# Nanobody design against a DUF982 domain-containing protein

The target was a DUF982 domain-containing protein from Mesorhizobium: MNCDRDGSRHSSSERITPLRRCCLRSQGVAVMRDEQFDIPVTIESERIGRPLAVTRTVQAASLLVDKWPDEKRGPKYRAALKAMMDAMEQRRAVGSARRAFAAAAKEADVFVREGRH

The starting nanobody, numbered sequentially along its chain: QVQLVESGGGSVQAGGSLRLSCAASGSTSSIKMLGWFRQAPGKEREGVAALIRRTDFGYYANSVKGRFTVSLDNAKNTVYLQMNSLKPEDTALYYCAAAVTNNLRLGVVSAYDYWGQGTQVTVSA

A model of the two together, with the target as the first chain:
């Protein structure tokens, strides 16, 4: 059955609507969204001299979870992970979460810059 | 390839406590996220609490914050849900769930790959 309108009982949705579509089970605790940062946070985690511009909440959270050095997971790291999760649940402004991520990057000595050219 | 078995459900008076356990077996090294969900009669399954295995991060629904605590014993491959100050509206069938990817959709049912059969929690007024 298609789930295609106002959370209708139709199944088999071939396309994704924001919150209510094929996500019949997305009615858990909260809707998680990938949000774009107002400005990028550039980090450099390994010695190749290749900066990485972090521009989105899911990208930042994935780095914190999968790529962050264990020995660099201090208070700013924990605050940044919470802030990213809160922002993806629309409980925190994305800019606030971006700033928390930048602080975690500074704590871990991987921060390069905030901003575009 | 992952089996999840919940235990610890039961009946309790409002204000009481219960501790749920979920023992994981099989290909447990592939698990990245673990969560607790619940479904009351006539309602959709909803996320209660979850954790990301490689972190100390615990995620909680607003309705349970401050009352419930999710934790993981890696040595036993067992995730726990400590439920304190229980209310009648906490009455539900509680499910353990596991995901093999860090998709970070911690309270979302479709984010999880494996499910237990559930354990009943009943809270009397």
């Amino acid at each position: 059955m298609n789930c295609d309108r106002d959370g209708s009982r139709h199944s088999s949705s071939e396309r994704i609507t924001p919150l209510r579509r094929c996500c019949l089970r997305s009615q858990g605790v909260a809707v998680m969204r990938d949000e774009q940062f107002d400005i990028p946070v550039t980090i450099e985690s390994e010695r190749i001299g290749r900066p990485l511009a972090v521009t989105r909440t899911v990208q930042a959270a994935s780095l914190l979870v999968d790529k962050w050095p264990d020995e660099k997971r201090g208070p700013k790291y924990r605050a940044a992970l919470k802030a990213m999760m809160d922002a993806m649940e629309q409980r925190r402004a994305v800019g606030s979460a971006r700033r928390a991520f930048a602080a975690a990057a500074k704590e871990a000595d991987v921060f390069v810059r905030e901003g575009r050219h | 390839q992952v089996q999840l078995v919940e235990s610890g459900g039961g009946s309790v008076q409002a204000g009481g406590s219960l501790r749920l356990s979920c023992a994981a077996s099989g290909s447990t090294s592939s698990i990245k996220m673990l969560g607790w969900f619940r479904q009351a009669p006539g309602k959709e399954r909803e996320g209660v609490a979850a954790l990301i295995r490689r972190t100390d991060f615990g995620y909680y629904a607003n309705s349970v914050k401050g009352r419930f605590t999710v934790s993981l014993d890696n040595a036993k491959n067992t995730v726990y849900l400590q439920m304190n100050s229980l209310k009648p509206e906490d009455t539900a069938l509680y499910y353990c769930a596991a995901a093999v990817t860090n998709n970070l959709r911690l309270g979302v049912v479709s984010a999880y790959d494996y499910w237990g059969q559930g354990t009943q929690v009943t809270v009397s007024a």

Every structure here, and every verdict on whether binding rose, fell or held, was computed rather than measured.

## 1. R54E+R105L+G107Y+V109D

We began with four mutations in the binder. In CDR2, R54 made a backbone hydrogen bond to target R73, despite their like charges. In CDR3, R105 and G107 grazed target M32 and V29, while V109 had no steady contact.

Introduce this set, and what we got was a decline in predicted binding. The variant could not be placed reliably on the target, so we could not single out a culprit, and the starting design remained the current lead.

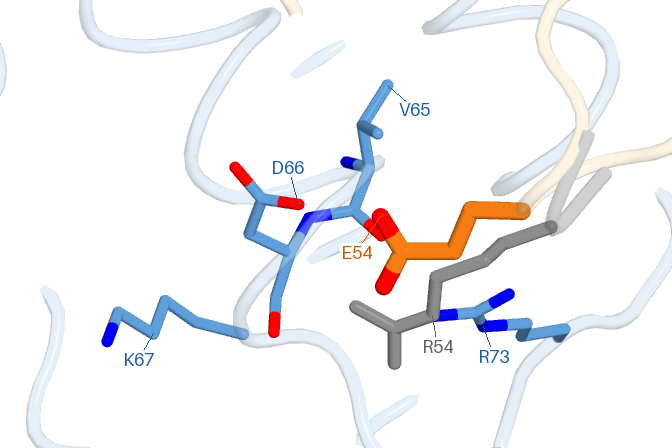
R54E laid onto the earlier pose near target V65, D66, K67 and R73, with the old side chain gray, the new one orange and target residues blue. Here and below, any dashes link polar atoms that lie close in one sampled model; the text counts only contacts that most of the models share.

## 2. F57I+G107V

Binder F57, in CDR2, lay against L81, K82 and M85 along a target helix, and G107 brushed target V29. Both became branched aliphatic residues.

Set against the current lead, the variant's predicted binding was inferior. No dependable pose emerged. Losing the ring or stiffening the glycine's loop might have been responsible.

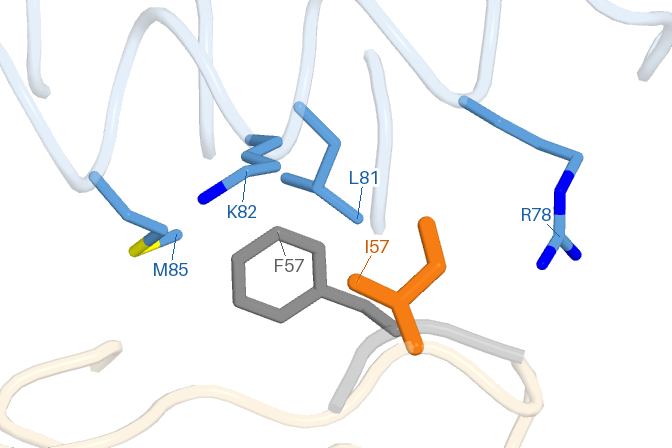
F57I beside target R78, L81, K82 and M85.

## 3. R54Y

Next, tyrosine alone replaced binder R54, the arginine next to target R73.

The computed verdict was a binder likely looser than the current lead. Its placement was uncertain, but removing the like-charge pairing was apparently not enough to help.

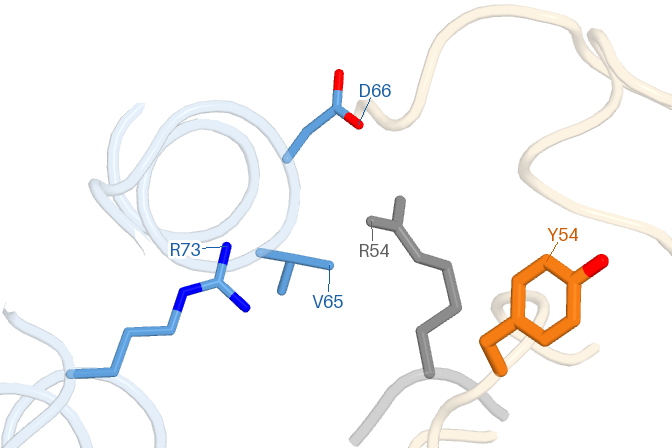
R54Y near target V65, D66 and R73.

## 4. R54N

What about a small, neutral, polar residue in place of that same arginine, with its backbone bond to target R73?

With R54N came a drop in predicted binding. Again the pose was unresolved, leaving no contacts to explain the loss.

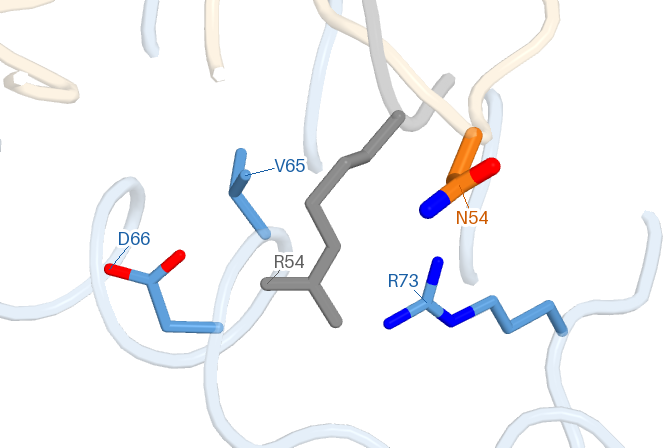
R54N with target V65, D66 and R73.

## 5. S110Y

This step put a large aromatic residue at binder S110, a CDR3 position without steady target contact.

Compared with the current lead, S110Y was predicted to bind less well. It found no convincing pose. Perhaps the bulk disturbed the loop's shape, though that was only a guess.

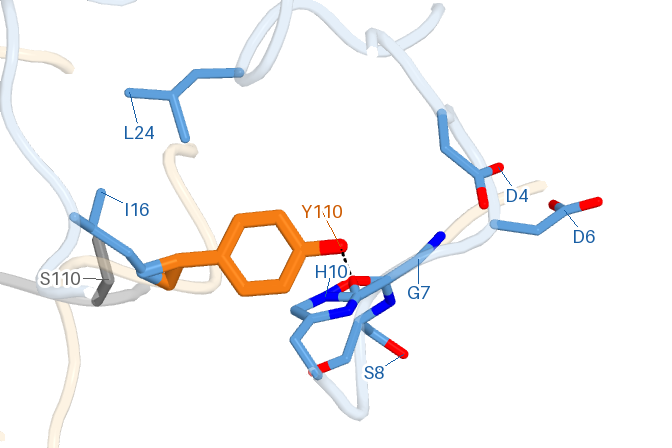
S110Y with target residues including D4, D6, H10, I16 and L24.

## 6. F57Y

Here we added just a hydroxyl to the binder ring that rested on target L81, K82 and M85.

The prediction was a binder likely on par with the current lead, which stayed unchanged. Y57 kept those partners, suggesting that a similar ring could do the same job. The pose shifted, however. Binder R54 gained hydrogen bonds to the backbone of target V65 and W68 but approached the like-charged R47, and binder Y59 lost its packing against target E89.

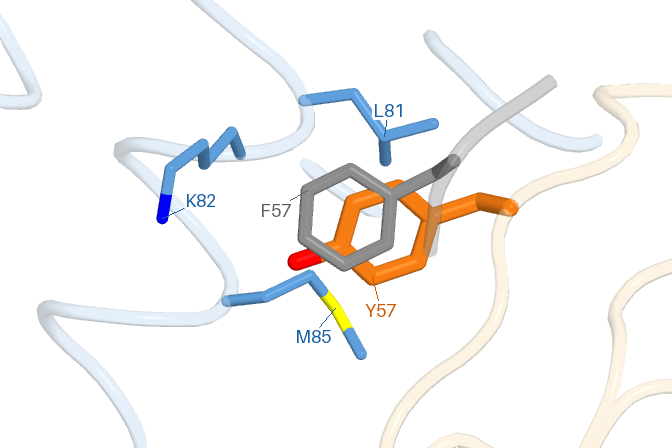
F57Y against target L81, K82 and M85.

## 7. F57Y+R105W+L106Y+V108W

That tyrosine now came with three aromatic replacements in CDR3. Binder F57 and L106 had both leaned on target M85, while R105 and V108 skimmed target M32 and A30.

Put these in, and predicted binding declined, with no trustworthy pose. Since F57Y alone had been tolerated, suspicion fell on the added CDR3 bulk, though on no particular residue.

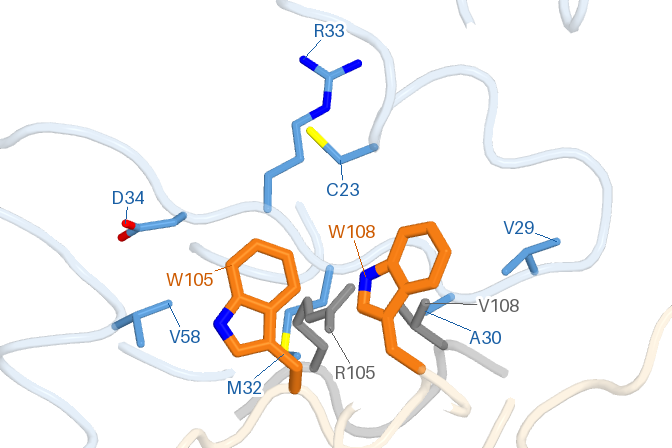
V108W and R105W among target residues including V29, A30, M32, R33 and D34.

## 8. F57L+L104S+L106F+G107L

Binder F57, L104 and L106 all met at target M85, with L104 also reaching A61. This step changed all three, along with G107 at the edge of target V29.

Against the current lead, modelled binding was inferior, and the complex was poorly defined. Disrupting the hydrophobic cluster around M85 was a plausible cause.

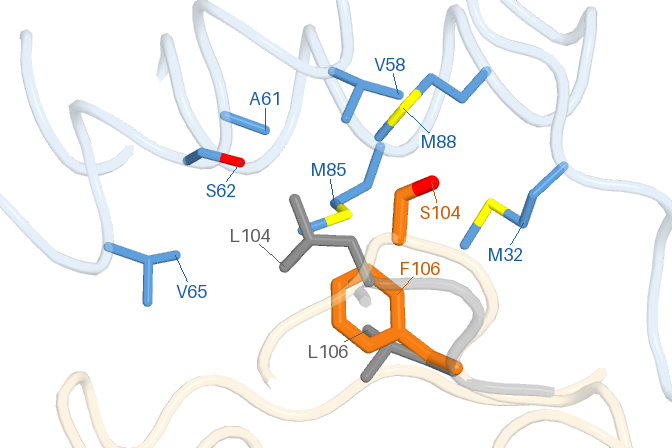
L104S and L106F laid onto the earlier pose near target A61, S62, V65, M85 and M88.

## 9. F57P+N102W+R105S+G107A

Binder N102, in CDR3, touched target V65 and hydrogen-bonded to D66. It changed together with the helix-facing F57 and the lightly engaged R105 and G107.

The forecast was a looser binder than the current lead. No clear pose remained. Proline removed a ring contact and constrained the backbone, while tryptophan replaced a small polar partner; either might have mattered.

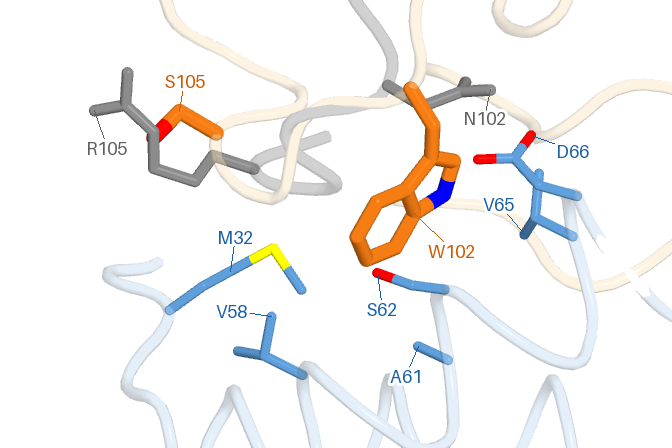
N102W and R105S near target M32, A61, S62, V65 and D66.

## 10. R54K

We returned to binder R54, beside target R73, with a mutation that kept the positive charge.

Introduce lysine, and we got a fall in predicted binding, without a credible pose. In this background, charge alone apparently could not stand in for arginine.

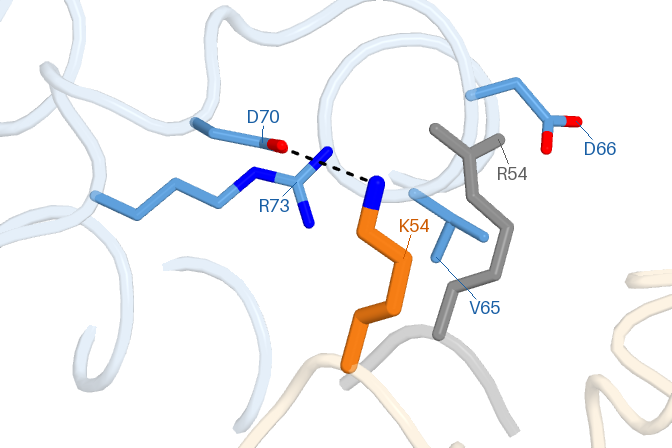
R54K near target V65, D66, D70 and R73.

## 11. T55V

Binder T55, in CDR2, rested against target L81. Valine has nearly the same shape, with a methyl in place of the hydroxyl.

Set against the current lead, T55V was far superior in predicted binding, and it took over. The pose shifted, and binder V55 and D56 both made backbone hydrogen bonds to target R78. Binder R54 traded its bond to target R73 for one to the V65 backbone, while also nearing R47. Valine's own new bond did not involve its side chain, so the likely explanation was that a nonpolar residue let the loop settle better near target V65 and L81.

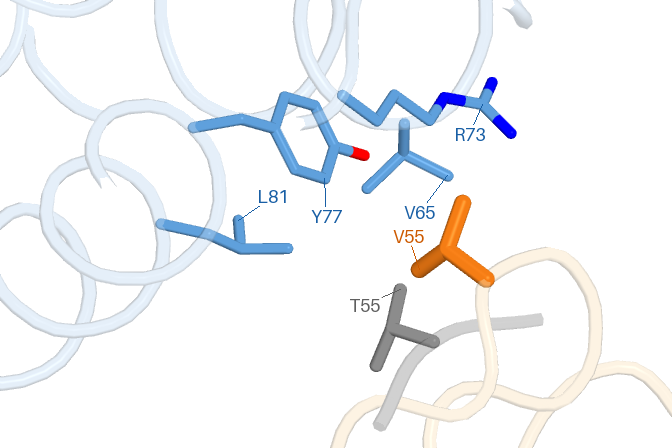
T55V among target V65, R73, Y77 and L81.

## 12. R54K+G107F

With V55 in place, binder R54 contacted target V65 but sat near two positive residues, R47 and R73. Binder G107 just brushed target A30.

The computed verdict on this pair was a likely tighter binder, and it became the current lead. K54 formed a salt bridge with target D66, while F107 lightly touched M32, E89 and R91. Binder Y59 gained packing against target K82 and lost a hydrogen bond to E89.

Trading repulsion for attraction probably helped. But remember that R54K alone had lowered predicted binding. Its value may have depended on the pose that came with V55, or on F107, whose share we could not separate.

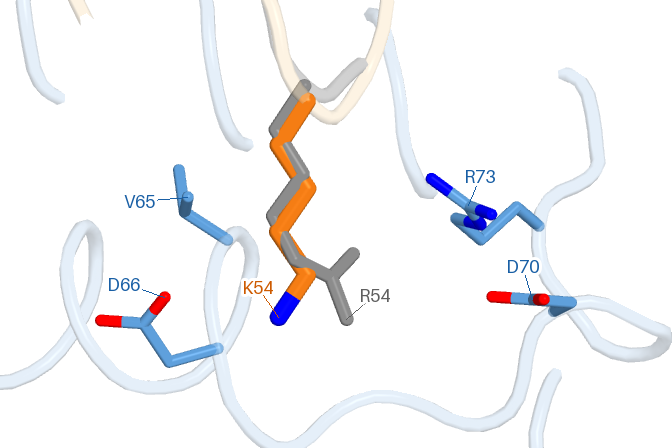
R54K with target V65, D66, D70 and R73.

## 13. M33E+R105K+F107L+V108L

Binder M33, in CDR1, had no steady contact. Binder R105 and V108 lay against target M32, and F107 grazed that same loop residue.

Make these four mutations, and we saw no real shift in predicted binding, so they were not kept. E33 stayed unengaged, K105 and L107 pressed on target M32, and L108 only skimmed A30 and M32. Binder Y59 regained its bond to target E89. Small gains and losses may have cancelled.

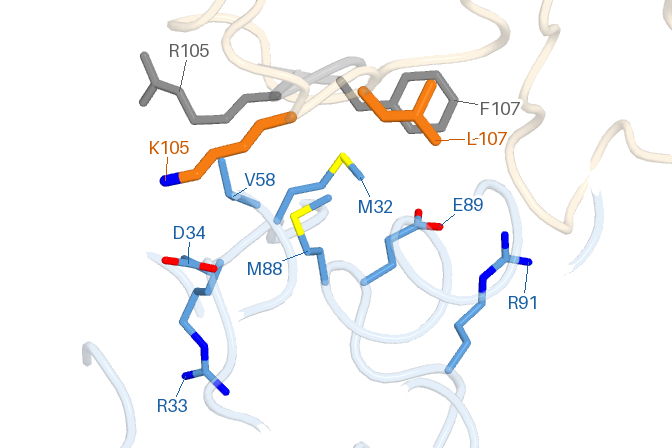
R105K and F107L near target M32, R33, D34, M88 and E89.

## 14. F57W

In the current lead, binder F57 sat against target L81 and K82. Tryptophan kept the position aromatic but enlarged it.

In the comparison, its predicted binding was far inferior, and no reliable pose survived. With tyrosine tolerated earlier, the inference was that this spot accommodated a single ring better than a fused pair.

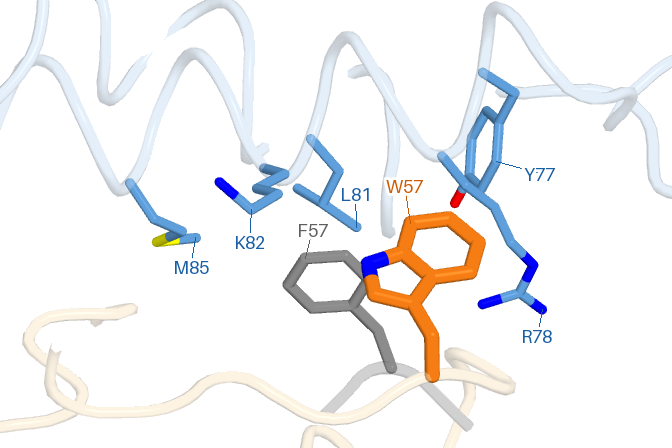
F57W laid onto the earlier pose beside target Y77, R78, L81, K82 and M85.

## 15. M33Q+D56E+R105M+F107Y

Binder M33 was still unengaged, and D56 made its backbone bond to target R78. Binder R105 rested on target M32, while F107 grazed M32, E89 and R91.

The prediction was a binder likely tighter than the current lead, and all four mutations were kept. Q33 had no steady contact, and E56 preserved the backbone bond. M105 spread across target M32, R33, D34 and M88, and Y107 settled against M32 and E89. Binder K54 also gained packing against target V65, and Y59 recovered its bond to E89. A flexible, uncharged methionine plausibly suited this patch better than arginine, although no mutation was tested alone.

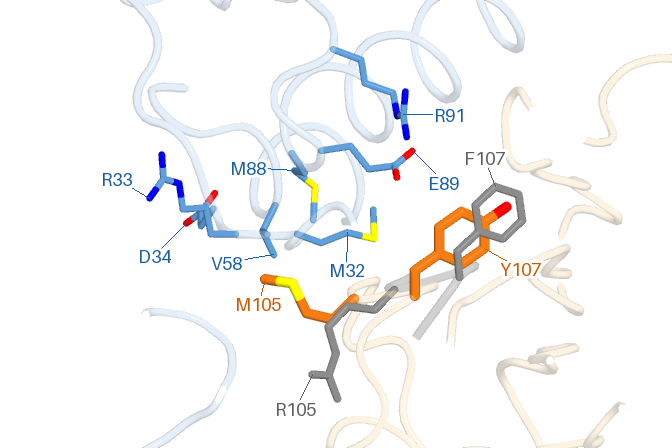
R105M and F107Y among target M32, R33, D34, M88, E89 and R91.

## What the predictions favored

The best design carried M33Q+R54K+T55V+D56E+R105M+G107Y, with a confidently modelled interface and far better predicted binding than the start.

Its sequence was: QVQLVESGGGSVQAGGSLRLSCAASGSTSSIKQLGWFRQAPGKEREGVAALIRKVEFGYYANSVKGRFTVSLDNAKNTVYLQMNSLKPEDTALYYCAAAVTNNLMLYVVSAYDYWGQGTQVTVSA

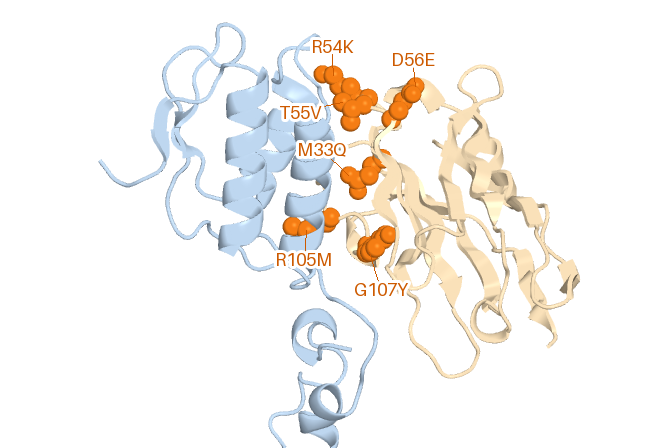
The final complex, with the target pale blue, the binder pale orange and side chains that differ from the start as orange spheres.

So what did this target want? In CDR2, the predictions favored valine at binder 55, the clearest single gain, joining I52 against target V65. The backbone at binder 55 and 56 engaged target R78. Lysine at 54 paired with target D66, but was favored only alongside V55 and an aromatic residue at 107. Position 57 suited a single aromatic ring against target L81 and K82, while Y59 supplied packing and hydrogen bonds around target D86 and E89.

In CDR3, the favored design kept leucines at 104 and 106 against target M85, and covered target M32 with the largely nonpolar M105, Y107 and V108.

The predictions argued against tryptophan at binder 57, tyrosine at 110, and replacing R54 on its own in the starting background. More tentatively, they discouraged loading CDR3 with several large aromatics at once or rebuilding the hydrophobic cluster around target M85.